# Mutating a nanobody against a RimJ/RimL acetyltransferase

The target is a RimJ/RimL family protein N-acetyltransferase from Streptomyces.

Target sequence: MASGACRSLARWAFDDAGLFRLELGHRVNNPASCRVAGAAGFAVEGLQRQKLEYDGVRHDVETHARLATDPEPAEAGRPARPPAT

Starting nanobody, numbered sequentially along the chain: QVQLQESGGGLVQAGGSLRLSCAASGGTSSILSTGWFRQAPGKEREFVAASLAGVDSTYYADSVRGRFTISRDNAKNTVYLEMNSLKPEDTAVYYCAARTTLFLDHFDEDDYDFWGQGTQVTVSS

Modelled complex:
Amino acid sequence: MASGACRSLARWAFDDAGLFRLELGHRVNNPASCRVAGAAGFAVEGLQRQKLEYDGVRHDVETHARLATDPEPAEAGRPARPPAT
Amino acid sequence: QVQLQESGGGLVQAGGSLRLSCAASGGTSSILSTGWFRQAPGKEREFVAASLAGVDSTYYADSVRGRFTISRDNAKNTVYLEMNSLKPEDTAVYYCAARTTLFLDHFDEDDYDFWGQGTQVTVSS
């Protein structure tokens, strides 16, 4: 998933669907997905040990979350705001 | 609570087409992804396609890419699977599934919170 789609889904979820908390996961060995999550404003929260299995190899999943009250991440050409803690 | 109801299955000859529907009801506002899985006789249930809520993003298993199209009608809370160029290998029970957590790089059935009861698709040669 591209970071633009992830940001758009979060905006829809907060503004239109009225959700407060969104959760997101990706494999630890997938740094591109980690960058997508970070660029979309999803803060790291934890690790799900050996949740997934591919080709006989198990992988950890890194978990992230974003809250409706978190600052909106930077769009193209604008400075990013840090996520709330 | 969320309920999913599939329809549109049936018997079709190889090379034919079918459109499956998945109507969602209940507290659907928390659903972030709706998709399709299938289970052929004697095989594990496998991912087919998924659509994200609120955005124009779709995902397909390699075995169906170019032949199947997932779409949605938000006014009807319905997701569709248009299946073209059907093969006998597509014979399976097709399940609609929905989840409330976003995953960027996998479509594991264990991450789906709600499931329909399934609809049979049979493709004869």

All structures and binding effects here are model predictions, not experimental findings.

## 1. p.Leu52Phe and p.Phe103Tyr

The starting nanobody is our first reference. Its Leu52, in CDR2, rests against target Met1 and Leu9, and its Phe103, in CDR3, against target Gly25. Is this mutant predicted to bind worse?

No, better, and it becomes the reference. Phe52 keeps the same neighbours, while Tyr103 adds a hydrogen bond to target Lys51. The new hydroxyl may explain the gain, though both mutations arrive together.

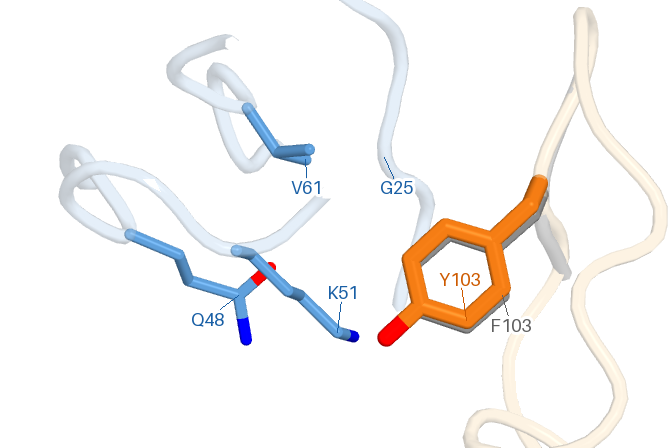
p.Phe103Tyr near target Gly25, Gln48 and Lys51, with the old side chain gray, the new one orange and target residues blue. The close-ups each come from a single predicted structure, whose polar contacts are dashed; some don't hold up in repeat predictions, and the text doesn't count them.

## 2. p.Tyr103Arg and p.Asp108Tyr

Tyr103 bonds to target Lys51, and Asp108, also in CDR3, lies against target Leu52. If both were replaced, would predicted binding suffer?

Yes, it would, so the reference stays. Arg103 touches target Gly25 and Val61, and Tyr108 reaches target Tyr54, but the Lys51 bond disappears and binder Thr101, Asp105 and His106 lose contacts. A positive arginine may be unwelcome near a lysine.

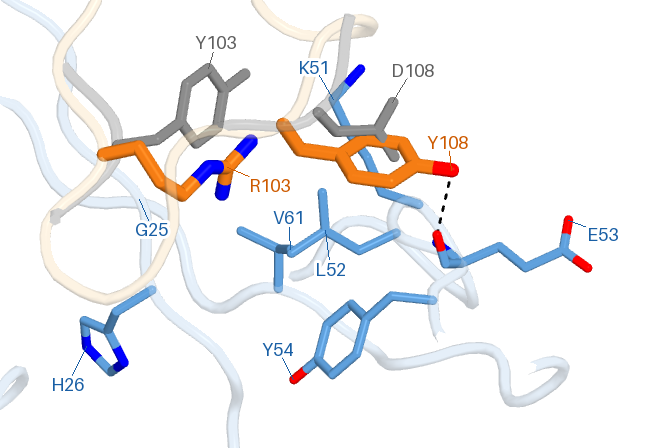
p.Tyr103Arg and p.Asp108Tyr with target Gly25, Lys51, Leu52, Tyr54 and Val61.

## 3. p.Ile31Trp and p.Asp105Tyr

Ile31, in CDR1, grazes target Trp12. Asp105, in CDR3, touches target His26, hydrogen-bonds to Asn30 and the Arg27 backbone, and forms a salt bridge with Arg27. Do these mutations make a weaker binder in the model?

Yes, far weaker, with no reliable placement on the target. Losing the carboxylate that serves those polar partners is a plausible cause, as is the added bulk.

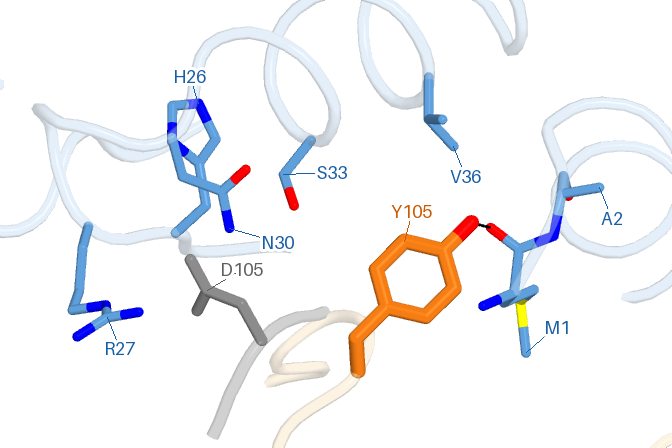
p.Asp105Tyr with target His26, Arg27 and Asn30.

## 4. p.Ala53Gly, p.Ser57Gly and p.Thr101Leu

In CDR2, Ala53 meets target Trp12 and Ser57 brushes Met1 and Ala5. Thr101, in CDR3, sits against target Glu23. Is this mutant expected to bind worse?

Yes, much worse, and its position is uncertain. The glycines may loosen CDR2, or leucine may fit poorly beside the charged glutamate.

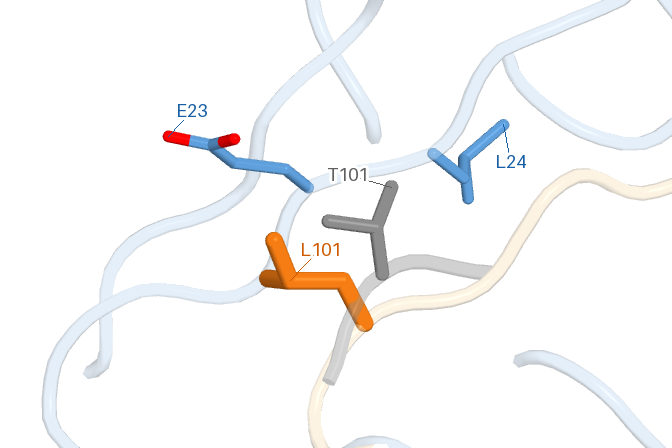
p.Thr101Leu with target Glu23 and Leu24.

## 5. p.Ser30His, p.Asp105Ser and p.Asp108Met

Ser30, in CDR1, just reaches target Leu19; Asp105 engages target Arg27 and Asn30; Asp108 touches target Leu52. Would predicted binding suffer?

Yes, severely, and no convincing complex emerges. Serine is polar but lacks aspartate's reach and charge, which may matter, although the other mutations could contribute.

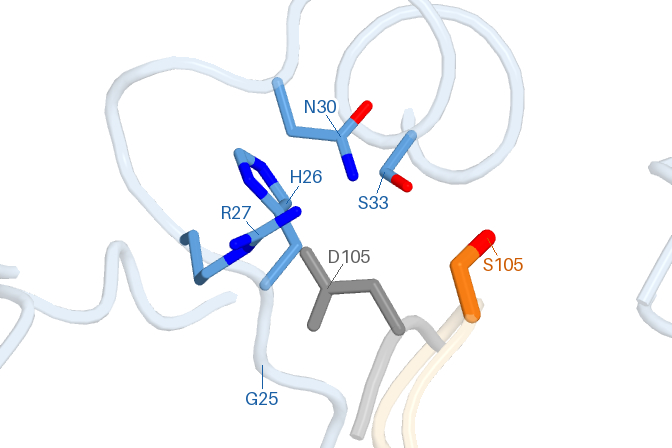
p.Asp105Ser with target His26, Arg27 and Asn30.

## 6. p.Ser29Ile, p.Phe52Ile and p.Leu102Phe

Ser29, in CDR1, skims target Trp12, Ala17 and Leu19, and Phe52 covers target Met1 and Leu9. Leu102, in CDR3, nestles against target Leu9 and Leu24, its backbone bonded to those of Glu23 and Gly25. Is the result a weaker predicted binder?

Yes, far weaker, without a dependable binding geometry. Every new residue is hydrophobic, so shape may be the trouble: a ring at 102 could disturb the backbone pairing.

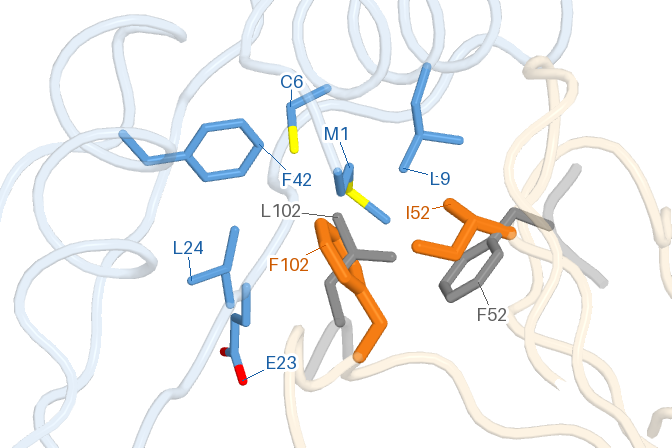
p.Leu102Phe and p.Phe52Ile with target Met1, Leu9, Glu23 and Leu24.

## 7. p.His106Asn

His106, in CDR3, leans on target Leu52 and Val61. Is the asparagine mutant predicted to bind worse?

Yes, far worse, and the reference stands. Asn106 touches and hydrogen-bonds to target Tyr54 instead, while binder Asp108 loses target Leu52. The new bond apparently cannot replace a ring lying against nonpolar side chains.

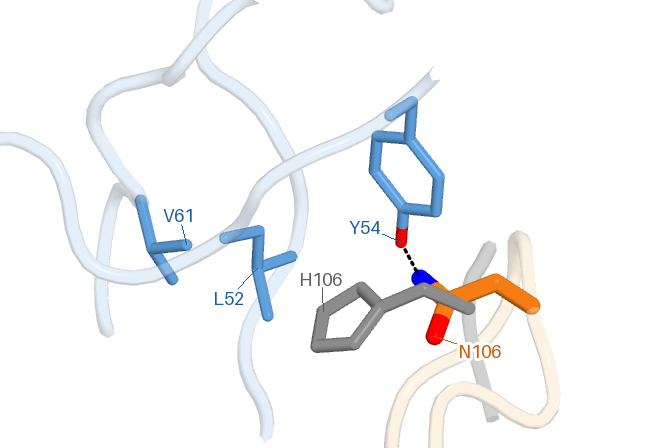
p.His106Asn with target Leu52, Tyr54 and Val61.

## 8. p.Phe52Trp, p.Tyr59Val and p.Asp105Tyr

Phe52 contacts target Met1 and Leu9, Tyr59 of CDR2 hydrogen-bonds to the Met1 backbone, and Asp105 pairs with target Arg27. Would modelled binding suffer?

Yes, greatly; the model cannot place this mutant with confidence. Valine has no hydroxyl, tyrosine has no charge and tryptophan needs more room, so any of them could be responsible.

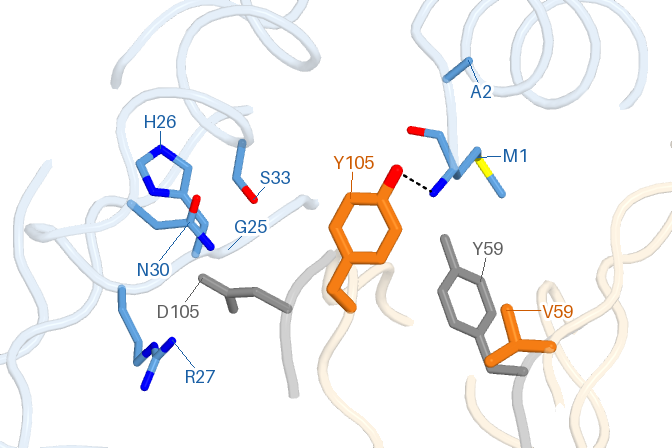
p.Asp105Tyr and p.Tyr59Val with target Met1, His26, Arg27 and Asn30.

## 9. p.Thr101Leu and p.Asp105Pro

Thr101 beside target Glu23 and Asp105 beside target Arg27 flank the paired stretch of CDR3 backbone. Do these mutations weaken predicted binding?

Yes, drastically, leaving no trustworthy arrangement. Proline removes the carboxylate and constrains the backbone, but Leu101 also appeared in mutant 4 and may share the blame.

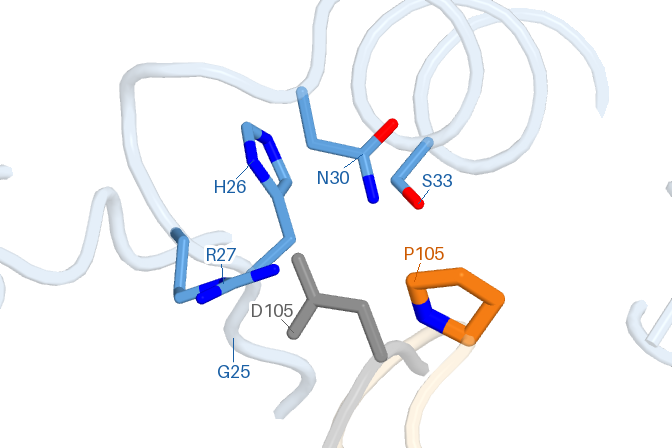
p.Asp105Pro with target Gly25, His26, Arg27 and Asn30.

## 10. p.Asp108Val

Asp108 lies against target Leu52. Is the valine mutant expected to bind worse?

No, better, and it is the new reference. Val108 touches the same leucine. A nonpolar side chain probably suits that neighbour better than a carboxylate, which is costly to shield from water.

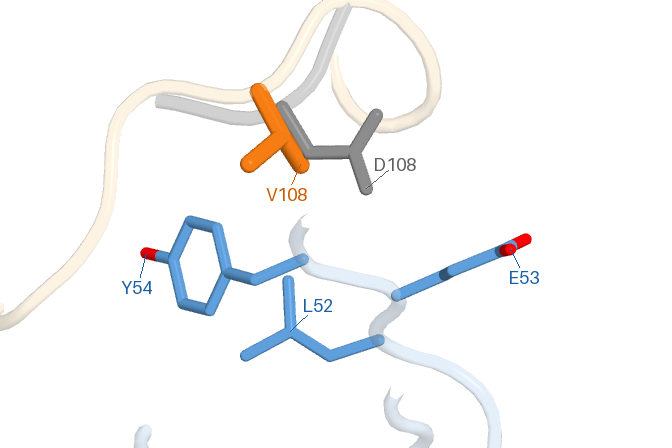
p.Asp108Val with target Leu52, Glu53 and Tyr54.

## 11. p.Phe52Leu and p.His106Phe

Binder Phe52 rests on target Met1 and Leu9, and His106 on target Leu52. If both changed, would predicted binding suffer?

Yes, badly, and no credible complex forms. The starting design already carried leucine at 52, so suspicion falls on Phe106. Histidine's particular size or polarity may matter beyond simply having a ring.

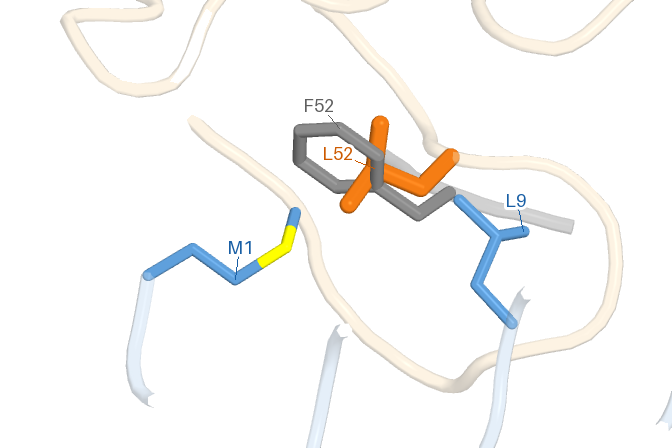
p.Phe52Leu with target Met1 and Leu9.

## 12. p.Phe52Leu and p.Val108Asp

These mutations restore the starting residues against target Met1 and Leu9 and against target Leu52, respectively. Do they make a weaker predicted binder?

Yes, weaker, so neither is kept. Both positions retain their partners, but binder Tyr59 loses its hold on target Met1. Given mutant 10, the returning charge at 108 is a likely cost.

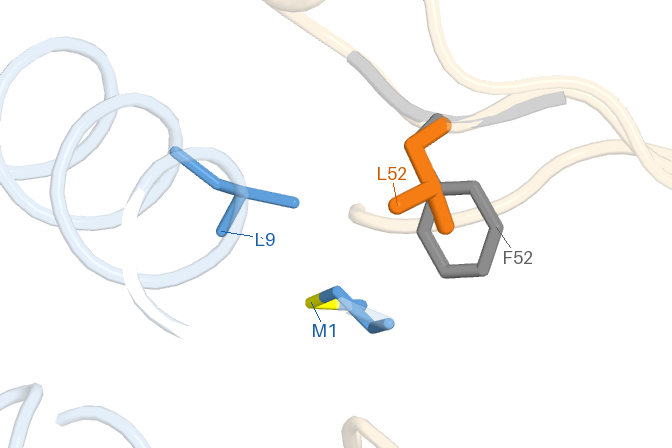
p.Phe52Leu beside target Met1 and Leu9.

## 13. p.Thr101Ser

Thr101 touches target Glu23. Is the serine mutant predicted to bind worse?

Yes, worse, and threonine stays. Ser101 still touches Glu23, so the contacts do not explain the loss. Threonine's branched shape may help hold the backbone extended.

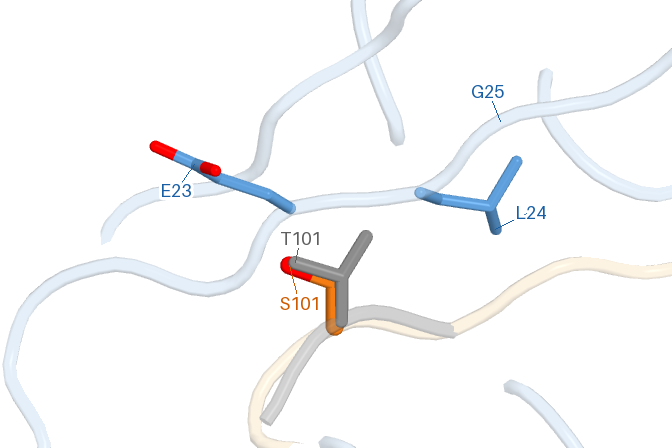
p.Thr101Ser with target Glu23, Leu24 and Gly25.

## 14. p.Phe52Leu

Now only Phe52, against target Met1 and Leu9, changes. Would predicted binding suffer?

No, it would hold about steady, and the reference keeps phenylalanine. Leucine meets the same partners; binder Tyr59 lets go of target Met1, while binder Leu104 gains target Ala37. This suggests that Tyr103 drove the gain in mutant 1, and that Phe106 and Asp108 drove the losses in mutants 11 and 12.

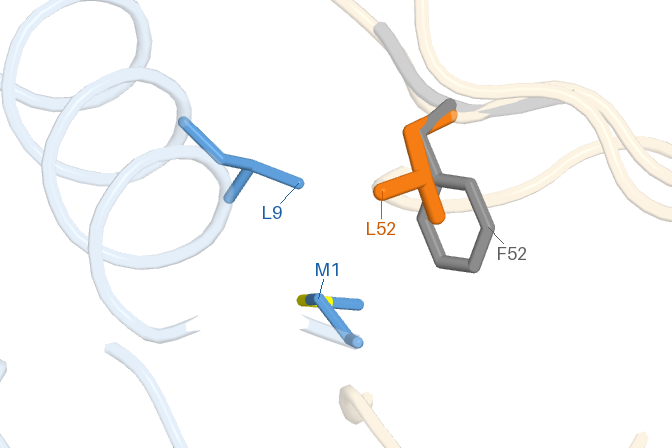
p.Phe52Leu next to target Met1 and Leu9.

## 15. p.Val55Ser, p.Asp105Leu and p.Asp111Ala

Val55, in CDR2, contacts target Ser8 and Leu9. Asp105 bonds to target Arg27 and Asn30, and Asp111, in CDR3, grazes target Lys51. Do these mutations weaken modelled binding?

Yes, greatly. Leu105 abandons the polar site for target Leu52, while Ser55 only brushes target Ala5 and Ala111 target Leu52. Binder Asp110 gains contacts with target Leu52 and Glu53, but Tyr103 loses its Lys51 bond and His106 its leucine contact. The rearrangement seems to cost more than it returns.

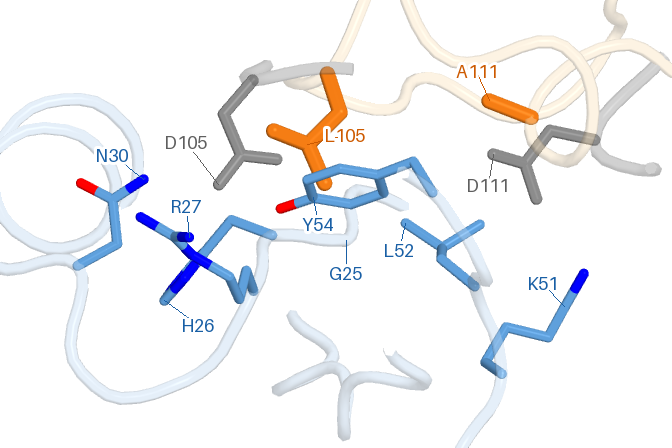
p.Asp105Leu and p.Asp111Ala with target Arg27, Asn30, Lys51 and Leu52.

## 16. p.Ser30Arg and p.Ser57Thr

Ser30 lightly touches target Leu19, and Ser57 target Ala5. Is this mutant expected to bind worse?

No, better, and both mutations enter the reference. The new residues make the same glancing contacts, and binder Tyr59 even loses its packing against target Met1. The contacts leave this gain unexplained.

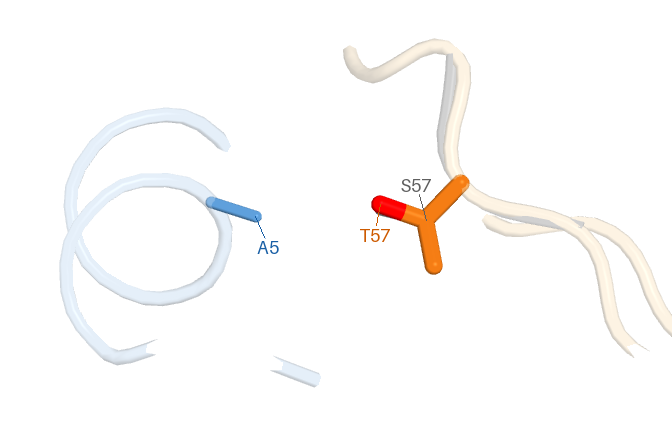
p.Ser57Thr with target Ala5.

## 17. p.Ala53Val, p.Leu102Gly and p.Asp105Leu

Ala53 meets target Trp12, Leu102 sits against target Leu9 and Leu24, and Asp105 engages target Arg27. Would predicted binding suffer?

Yes, heavily, with no reliable docking. Glycine strips away a hydrophobic anchor and leucine a polar one, while valine may crowd the tryptophan; their shares cannot be separated.

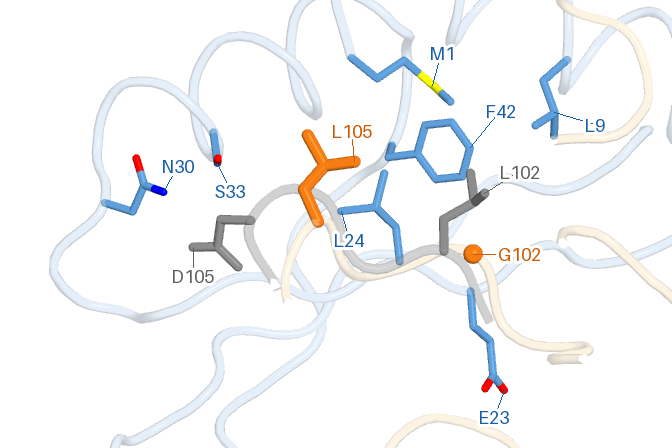
p.Asp105Leu and p.Leu102Gly laid onto the earlier design's pose, with target Leu9, Leu24 and Asn30.

## 18. p.Arg99Gln, p.Phe107Gly and p.Asp111Ser

In CDR3, Arg99 and Phe107 make no lasting target contact, and Asp111 skims target Lys51 and Leu52. Do these mutations make a weaker predicted binder?

No, a stronger one, and all three are kept. Gln99 and Gly107 still lack steady contacts, and Ser111 brushes target Leu52. Binder Thr101 gains a hydrogen bond to target Glu23 but loses touch with Leu24. Tyr103 shifts its bond to target Gln48 and now leans on Lys51, while Asp105 loses its Asn30 bond. The loop may be settling differently, with no single mutation clearly responsible.

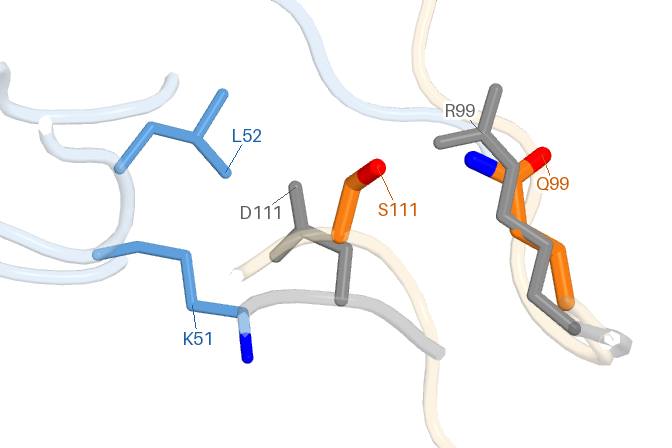
p.Asp111Ser and p.Arg99Gln with target Lys51 and Leu52.

## The resulting design

Mutant 18 is the best overall, with a confidently modelled interface and far better predicted binding than the start. It carries p.Ser30Arg, p.Leu52Phe, p.Ser57Thr, p.Arg99Gln, p.Phe103Tyr, p.Phe107Gly, p.Asp108Val and p.Asp111Ser.

Final sequence: QVQLQESGGGLVQAGGSLRLSCAASGGTSRILSTGWFRQAPGKEREFVAASFAGVDTTYYADSVRGRFTISRDNAKNTVYLEMNSLKPEDTAVYYCAAQTTLYLDHGVEDSYDFWGQGTQVTVSS

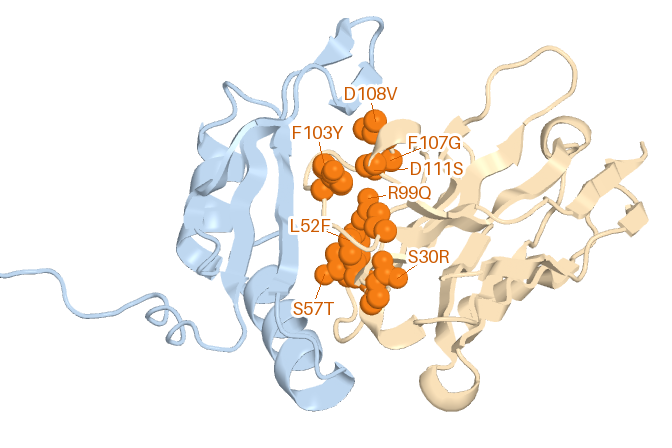
The final complex, with the target pale blue, the binder pale orange and side chains that differ from the start as orange spheres.

## What does this target want?

The predictions favor a CDR3 that pairs its backbone with the target strand at Glu23 and Gly25. Binder Leu102 and Leu104 make those bonds and cover target Leu24, with Leu104 also reaching Ser33 and Val36. Threonine is preferred to serine at 101, and a tyrosine at 103 offers a hydroxyl to target Gln48 or Lys51.

They also favor aspartate at 105, which finally bonds to target Tyr54 and the Arg27 backbone. Every mutant replacing it fares far worse, though each carries other mutations. Position 106 prefers histidine, which ends up against target Met1, and 108 prefers nonpolar valine to aspartate beside target Leu52 and Tyr54.

In CDR2, the favored designs present nonpolar side chains: phenylalanine or leucine at 52 against target Met1 and Leu9, Ala53 against Trp12, and Val55 against Ser8 and Leu9.

The predictions discourage shrinking Thr101, replacing His106 and returning a charge to 108, and, less directly, altering Leu102 or Asp105. Peripheral positions leave more room for change, provided this core is preserved.